Side-chain replacements in a minibinder against an AsnC family regulator

The target is a transcriptional regulator of the AsnC family from the Terrabacteria group, and the chain used here may be just one domain of it.

Target sequence: MDAIDRRLLDLLRVDGRAGWAELGERVGLSASAVRRRVDRLTARGVVRGFTVQVDPDVDQGPGVEAYVELFCRGTVAPAELQRMLSAVPEVVTAGTVTGEADALVLLRSRDVRSLEDALERLRLAANVDHTRSAVVLTWLVTR

The starting binder is a helical protein of 68 residues: SREERMQEVMEKGQEALNFVVENGSRLSEEQRKEAIARVNEILNEIKDFPDELRKLREYLEQALAQLQ

A model of the two together, with the target as the first chain:
């Protein structure tokens, strides 16, 4: 990945709907050259997709979200946690964290029952000793 | 004050909701009965704060339905 590719990614982070010609003017390339670079970045998995940011006040549908701390038995490799958490469709994001918990997970589900079911599936993982959850009542800041 | 009482009700509701989310599928019959009673008590208190605690009420109602 070269400097032009990095510049294109930076511009697309700001405006994912920017046209190829507009991007080309900013990086000194033709629209077709920009398209080829973005297509290559996408084919390589560098660009994973595009999405929309929605006002949480409008986006507050019937769903429920929770932050979940995972406390594991012994030492668990991050790759093992990644495999386990990737298999749970309700997981939105997850990371290993400093402090007492081994990982912090954001879950999103359709309702409280589905959230409870997802937590039970997480707890069935061989290395999870227990969880501690906090249901999100109000999103104060989202980006 | 009203605000202090609202905060107390909110904290009780949050604790009850998290308890059901963490434990609901593993409760004994006796524990489930106690959880239903506690959630109903909190829902009754939430009536005094219908706008402020709307989301908490909605989630507790879902939790209650799951326990029953």
């Amino acid at each position: 990945m070269d400097a032009i590719d990095r510049r294109l990614l930076d511009l697309l982070r700001v405006d994912g709907r920017a046209g190829w010609a507009e991007l080309g003017e900013r990086v000194g390339l033709s629209a077709s050259a920009v398209r080829r670079r973005v297509d290559r970045l996408t084919a390589r998995g560098v660009v994973r997709g595009f999405t929309v940011q929605v006002d949480p006040d409008v986006d507050q549908g019937p769903g429920v979200e929770a932050y979940v701390e995972l406390f594991c038995r012994g030492t668990v490799a991050p790759a093992e946690l990644q495999r386990m958490l990737s298999a749970v469709p309700e997981v939105v994001t997850a990371g290993t964290v400093t402090g007492e918990a081994d990982a912090l997970v954001l879950l999103r589900s359709r309702d409280v029952r589905s959230l409870e079911d997802a937590l039970e599936r997480l707890r069935l993982a061989a290395n999870v000793d227990h969880t501690r959850s906090a249901v999100v009542l109000t999103w104060l800041v989202t980006r | 004050s009203r605000e202090e009482r609202m905060q107390e009700v909110m904290e009780k509701g949050q604790e009850a909701l998290n308890f059901v989310v963490e434990n609901g599928s593993r409760l004994s019959e006796e524990q489930r009965k106690e959880a239903i009673a506690r959630v109903n008590e909190i829902l009754n208190e939430i009536k005094d704060f219908p706008d402020e605690l709307r989301k908490l009420r909605e989630y507790l109602e879902q939790a209650l339905a799951q326990l029953q």

The site on the target includes a helical face (V112, R113, E116, D117, L119, E120, R123 and L124), strand residues (V64 and T131 through V135) and loop residues (G63, D111, V136 and L137). The binder meets it with helix 1, the loop that follows, and helix 3. All structures and outcomes here are computed predictions, and none has been tested by experiment. Each mutant is made from the running best, initially the starting binder, and is compared with it.

1. E4->A replaces a glutamate in binder helix 1 that has no steady contact with the target. The replacement is predicted to be harmless, with no clear benefit, and is not kept. Alanine makes no steady contact either, which probably explains the indifference. Elsewhere, binder R26 gains a salt bridge to target E120, and binder Y59 loses its packing against target V112.

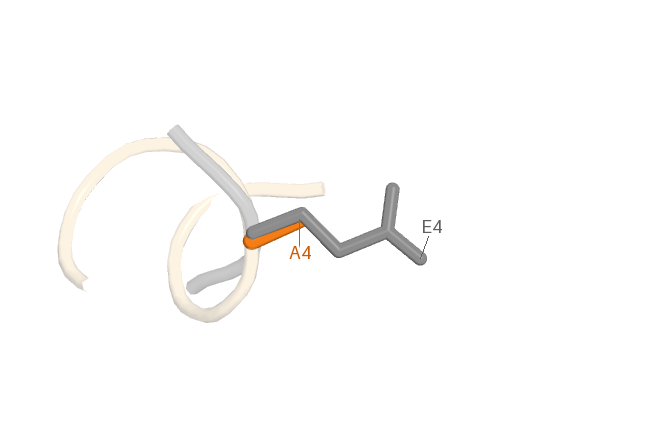
E4->A, with no target residue near enough to draw; close-ups show the old side chain in gray, the new one in orange and target residues in blue. Each close-up shows one of several predicted models, with close polar atoms joined by dashes; the discussion ignores those that don't recur across predictions.

2. K55->L changes a lysine in binder helix 3 that only grazes target G61 and L137. Predicted binding is weaker, and the lysine stays. The mutant cannot be placed on the target with confidence, so no new contacts can be described. The lysine's faint contacts do not explain the loss.

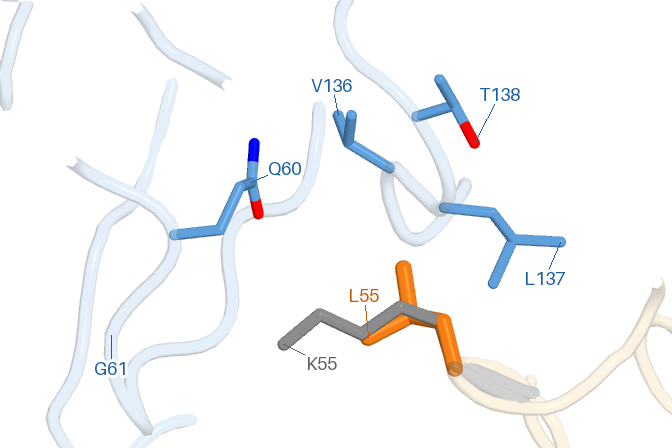
K55->L, laid onto the earlier design's pose, with target Q60, G61, V136, L137 and T138.

3. K55->Q puts a neutral, polar side chain in place of the same lysine, at the fringe of target G61 and L137. Predicted affinity is about the same, so the running best stands. Glutamine packs against target L137, while binder Y59 loses contact with target V112. The positive charge at this position appears dispensable.

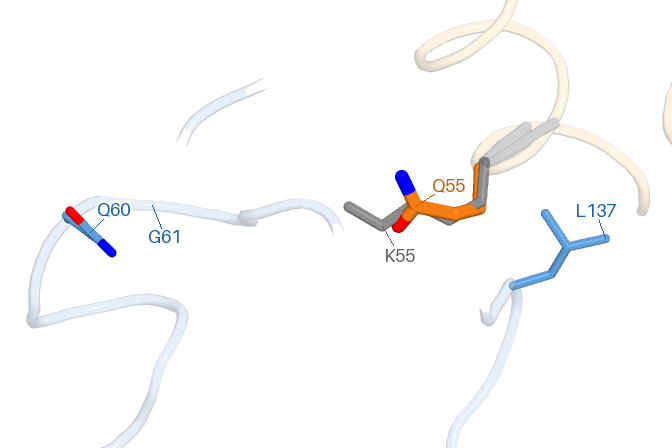
K55->Q beside target Q60, G61 and L137.

4. S25->R alters the binder loop after helix 1, where the serine's backbone forms a hydrogen bond to target E116. Computed binding hardly moves, and the replacement is not carried forward. Arginine rests against target E116 and makes a salt bridge to target D117, but the backbone hydrogen bond goes, as does the packing of binder Y59 on target V112. The gains and losses may cancel.

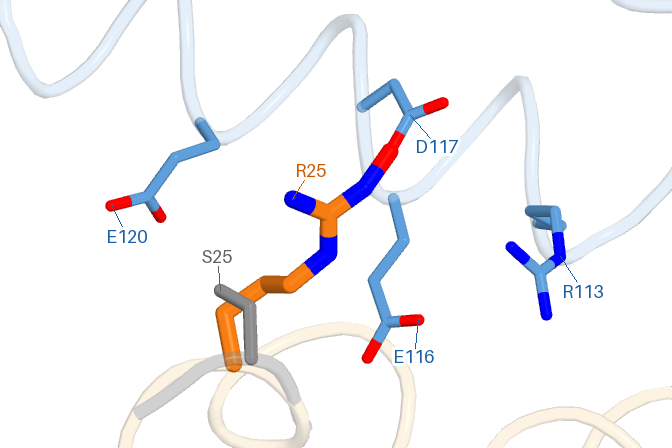
S25->R with target R113, E116, D117 and E120.

5. Y59->H replaces a tyrosine in binder helix 3 that packs against target V64, V112, V135 and L137 and hydrogen-bonds to the backbone of target G63. By the model, this mutant is less likely to bind, and it is dropped. No reliable arrangement of the complex emerges. Histidine is smaller and more polar, so it probably cannot both cover the hydrophobic patch and reach the backbone as tyrosine does.

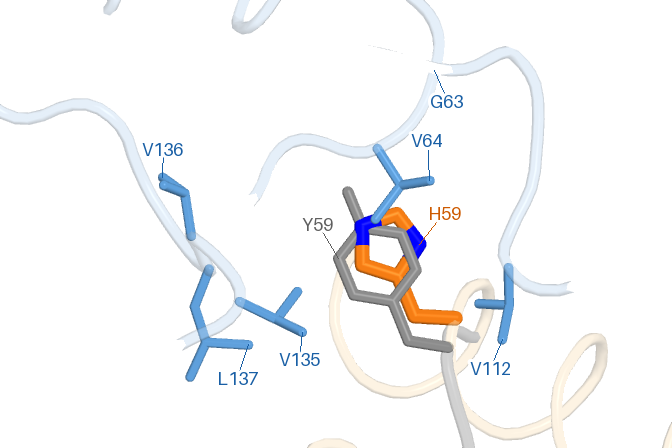
Y59->H among target G63, V64, V112, V135, V136 and L137.

6. E22->R reverses a charge in binder helix 1. The glutamate pairs with target R123 through a salt bridge and a backbone hydrogen bond. It also hydrogen-bonds to target T131 and S133, including the S133 backbone, and packs against target R132 and S133. Predicted affinity decreases, and the glutamate is retained. The mutant's position on the target is uncertain. Arginine would bring positive charge close to target R123 and R132, and it cannot accept hydrogen bonds as a carboxylate does.

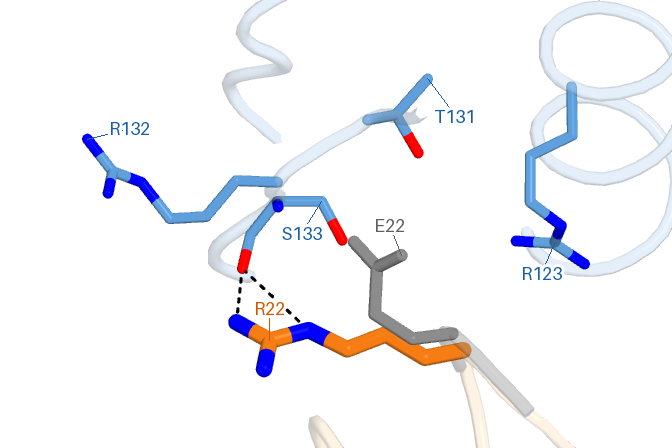
E22->R with target R123, T131, R132 and S133.

7. E22->Y exchanges that glutamate, with its links to target R123 and the T131 to S133 strand, for an uncharged aromatic residue. The replacement is predicted to be harmful and is set aside. Again the model finds no convincing way to seat the binder. Since tyrosine also fares poorly, charge repulsion is unlikely to be the whole explanation at this position. Both mutants give up a compact carboxylate that seems well matched to the polar groups around it.

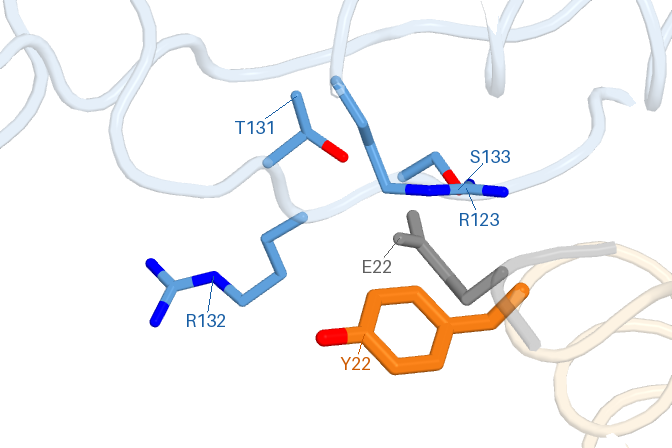
E22->Y with target R123, T131, R132 and S133.

8. Y59->T puts a short, branched side chain in place of the binder tyrosine that spans target G63, V64, V112, V135 and L137. Computed binding goes down, so the tyrosine stays. Threonine only brushes target V64 and V112, and the other contacts of the ring and its hydroxyl disappear. Binder V21 gains packing on target V135, while binder E22 loses its hydrogen bond to target T131. Together with the histidine mutant, this suggests that the patch needs a large side chain with a broad nonpolar face.

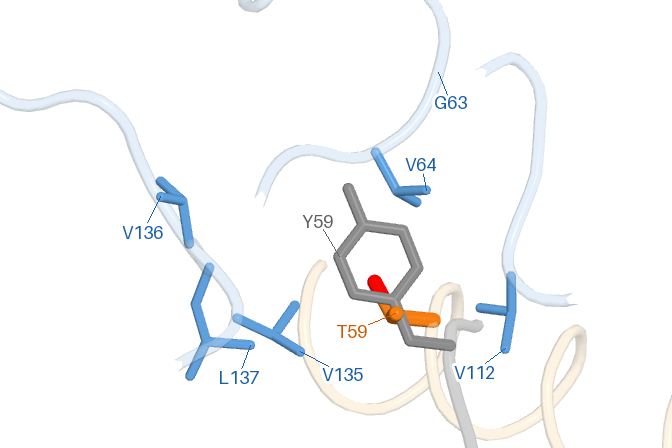
Y59->T among target G63, V64, V112, V135, V136 and L137.

9. S25->A removes the hydroxyl from the binder loop serine whose backbone bonds to target E116. Predicted binding is essentially unchanged, and the serine remains. Alanine preserves the hydrogen bond, as one might expect for a main-chain interaction, and binder R26 picks up a salt bridge to target E120. The hydroxyl seems to contribute little in this design.

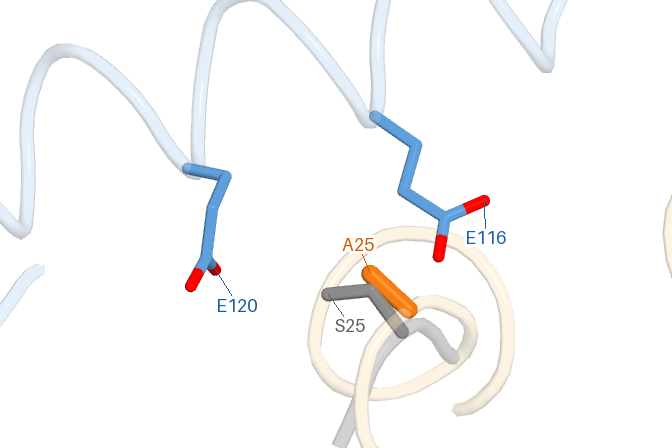
S25->A next to target E116 and E120.

10. N23->A trims an asparagine at the end of binder helix 1 that makes only glancing contact with target E116. The mutant is about as likely to bind as the running best, by the model, and is not adopted. Alanine is just as marginal to the interface, so there is probably little to gain or lose by shortening this side chain.

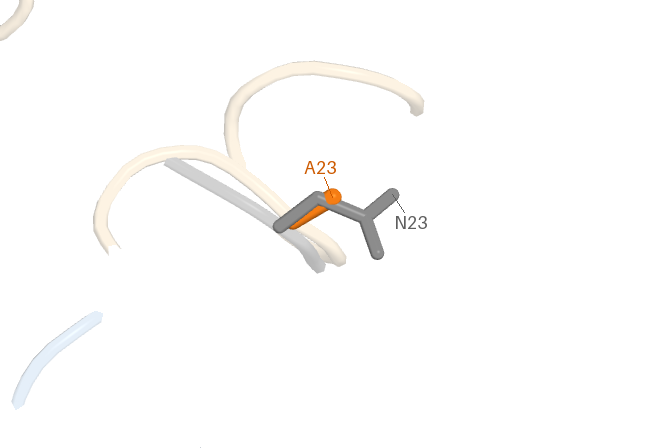
N23->A, with no target residue close enough to be drawn.

11. Q66->M replaces a glutamine near the end of binder helix 3 that lies against target R113. Predicted binding is stronger, and this mutant becomes the running best. Methionine packs against both target R113 and E116, and its backbone hydrogen-bonds to R113. Binder R26 now packs on target E120 and forms a salt bridge with it, while binder G24 loses its backbone bond to target E116. Charged residues have nonpolar stems, and a flexible methionine plausibly covers those stems better than glutamine. The salt bridge is a less likely cause, since it also appears in mutants 1 and 9 without benefit.

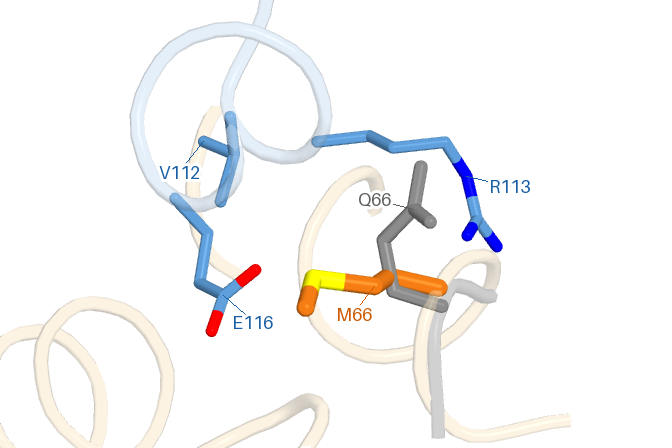
Q66->M with target V112, R113 and E116.

12. S25->R is now made in the binder carrying M66. Here the serine hydrogen-bonds to target E116 and E120, and its backbone also bonds to E116. Predicted affinity stays level, and the running best is unchanged. Arginine packs on both glutamates and forms salt bridges with target E116 and D117. Binder M66 gains contact with target V112, and binder R26 stops packing on target E120. One set of polar interactions seems to be traded for another of similar worth.

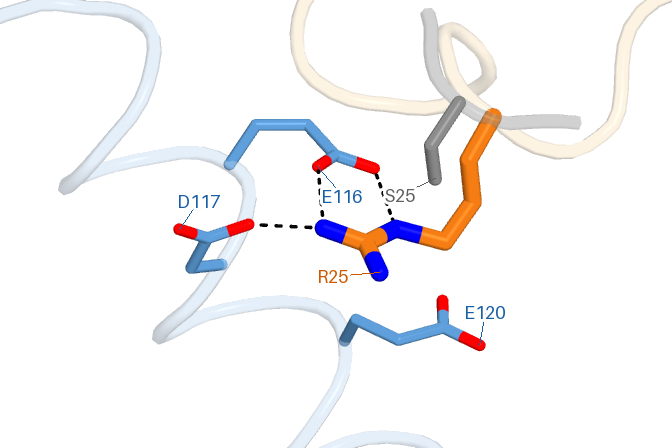
S25->R with target E116, D117 and E120.

13. K55->Q is also made alongside M66, with the binder lysine just skimming target L137. The replacement is predicted to be harmless but no more than that, and it is left out. As in mutant 3, glutamine packs against target L137. This extra contact at the rim appears to be worth little.

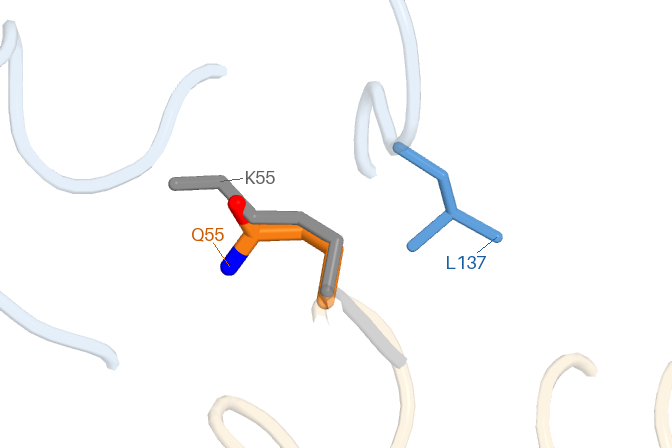
K55->Q beside target L137.

14. G24->V adds a side chain to a binder loop glycine that scarcely reaches target E116. Computed binding goes up, and the running best now carries V24 and M66. Valine packs against target E116, and binder M66 gains contact with target V112. The backbone hydrogen bond to target R123 passes from binder E22 to binder V21. Binder V21 also leaves target L115, and binder E22 loses its bond to target T131. The added packing may account for the gain, and valine may also restrict a flexible loop, though these effects cannot be separated from the neighboring shifts.

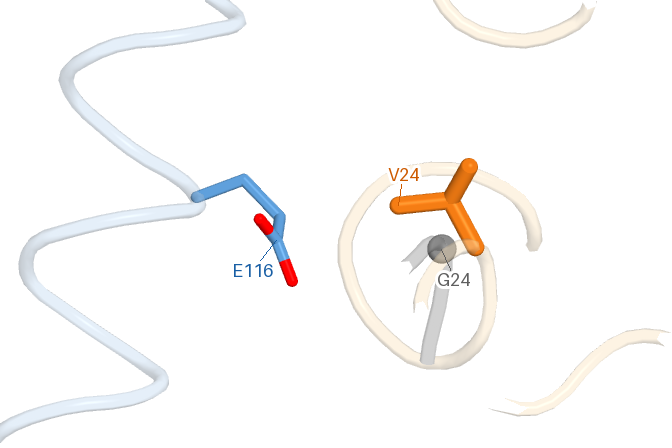
G24->V next to target E116.

15. K55->L is made in the binder with V24 and M66, where the lysine still has only a faint contact with target L137. Predicted affinity decreases, and the replacement is discarded. This time the complex can be modelled, and leucine packs against target L137. Glutamine makes that contact with no penalty, so the contacts do not explain the difference. The position may simply suit a polar side chain, as is common at the solvent-facing edge of an interface.

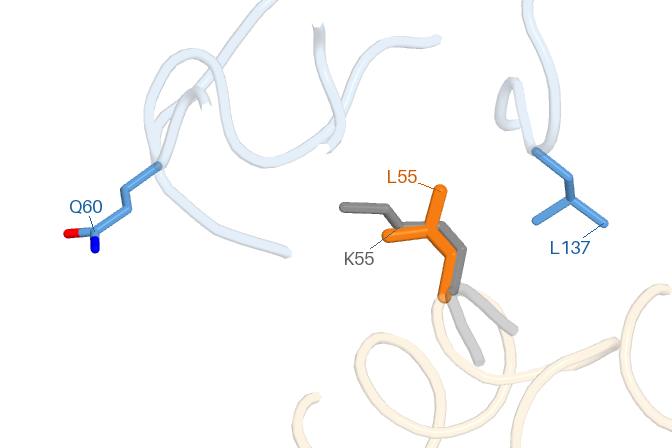
K55->L beside target Q60 and L137.

16. V21->R puts a long, charged side chain into binder helix 1, at a valine whose backbone hydrogen-bonds to target R123. Predicted binding is much weaker, and the valine stays. The model gives no trustworthy placement for the mutant. A backbone bond need not depend on the side chain, but this valine lies near target V112, L115, L119 and V135. Arginine probably crowds that hydrophobic area and buries a charge in it.

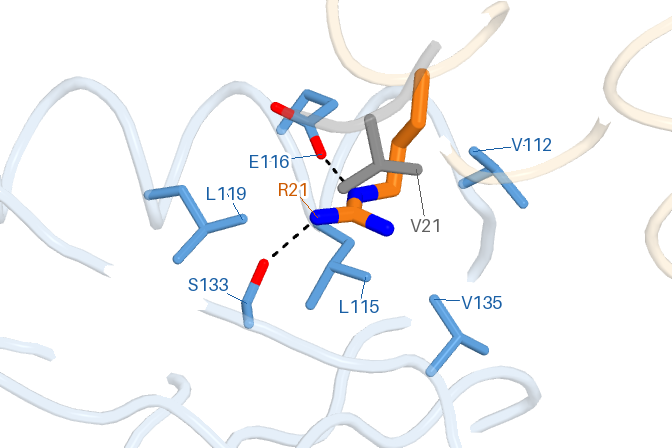
V21->R among target V112, L115, E116, L119, S133 and V135.

17. S25->R is made next to binder V24, in a loop where the serine now has only slight contact with target E116 and E120. The replacement is predicted to be helpful and joins V24 and M66 in the running best. Arginine packs on both glutamates and forms salt bridges with target E116, D117 and E120, although it also comes near the like charge of target R123. In mutants 4 and 12, arginine displaces hydrogen bonds and engages only part of this acidic cluster. Here it gives up little and reaches the whole cluster, which probably explains the different result.

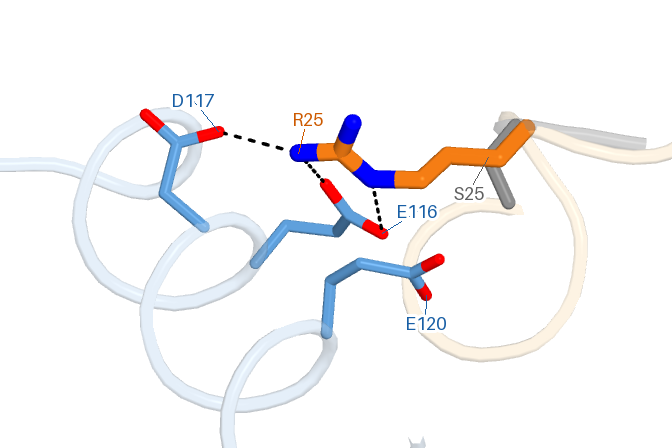
S25->R with target E116, D117 and E120.

18. R25->L replaces the new binder arginine, which packs on target E116 and E120 and pairs with their charges and that of target D117. The mutant is less likely to bind, by the model, so the arginine is kept. Leucine still packs against both glutamates but can form no salt bridges. This suggests that the charge matters here, and that bulk alone is not enough.

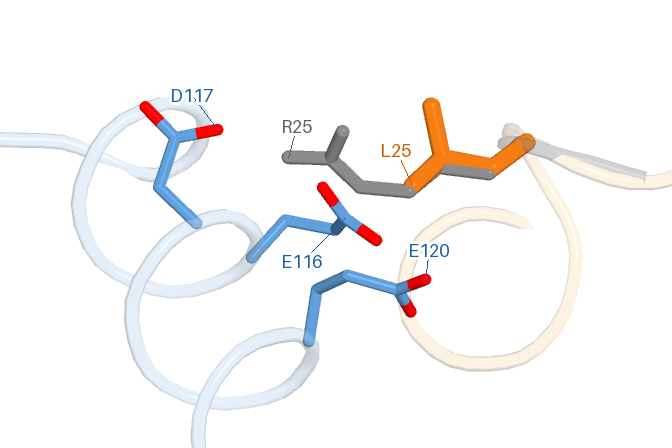
R25->L with target E116, D117 and E120.

19. L17->W enlarges a leucine in binder helix 1 that packs against target V135. Computed binding goes down, and the leucine is retained. Tryptophan contacts target V112 and L115 as well as V135. Binder M10 gains packing on target L137, binder V21 gains packing on target L119, and binder E22 forms a salt bridge with target R123. These added contacts do not explain the decline. The large ring may strain the fit between the two proteins.

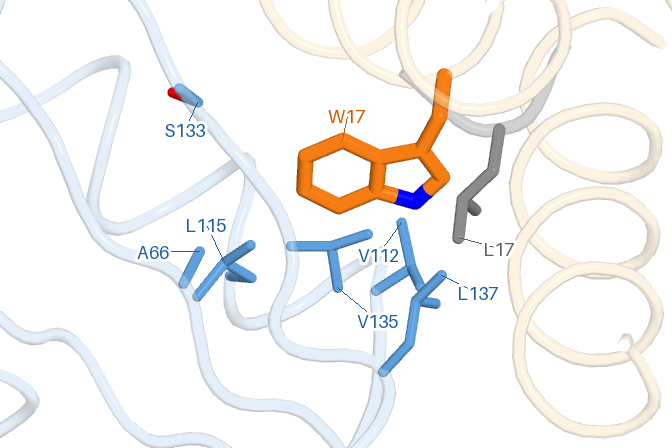
L17->W among target A66, V112, L115, S133, V135 and L137.

The best design overall is mutant 17, which carries G24->V + S25->R + Q66->M. Its predicted binding is much stronger than that of the starting binder, and its interface is modelled with confidence.

Final sequence: SREERMQEVMEKGQEALNFVVENVRRLSEEQRKEAIARVNEILNEIKDFPDELRKLREYLEQALAMLQ

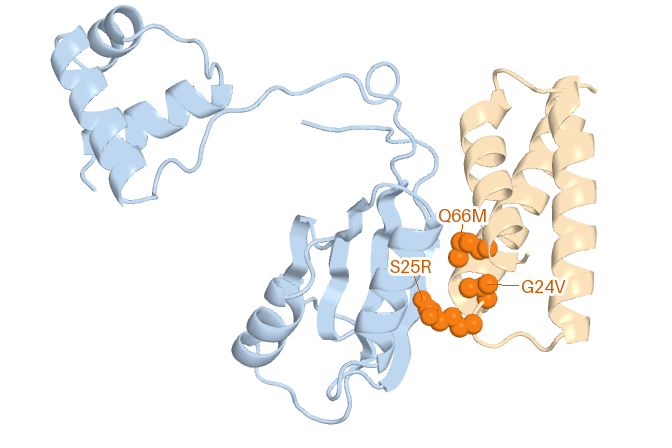
The whole final complex, with the target in pale blue, the binder in pale orange and the side chains that differ from the start as orange spheres.

The predictions favor a binder that covers the target's hydrophobic patch of V64, V112, V135 and L137 with well-fitted side chains. Binder Y59 is central, spanning the patch and bonding to the backbone of target G63. Binder L17 and V21 fare better than the larger residues tried in their place. Binder Q14 and L56 pack on target L137, and binder Q62 on target D111 and V112, though these positions are not varied. Along the target strand, binder N18 and E22 hydrogen-bond to S133, and glutamate is preferred to either alternative at binder position 22.

On the target helix, the predictions favor nonpolar packing from binder V24 and M66 against E116, with M66 also covering target V112 and R113. They favor positive charge facing target E116, D117 and E120, supplied by binder R25 and supported by binder R26, although the gain from R25 appears only once V24 is present. Binder positions 4 and 23 tolerate alanine, and position 55 accepts lysine or glutamine. The changes to avoid in the binder, by the model, are histidine or threonine at 59, arginine or tyrosine at 22, leucine at 25 or 55, tryptophan at 17 and, above all, arginine at 21.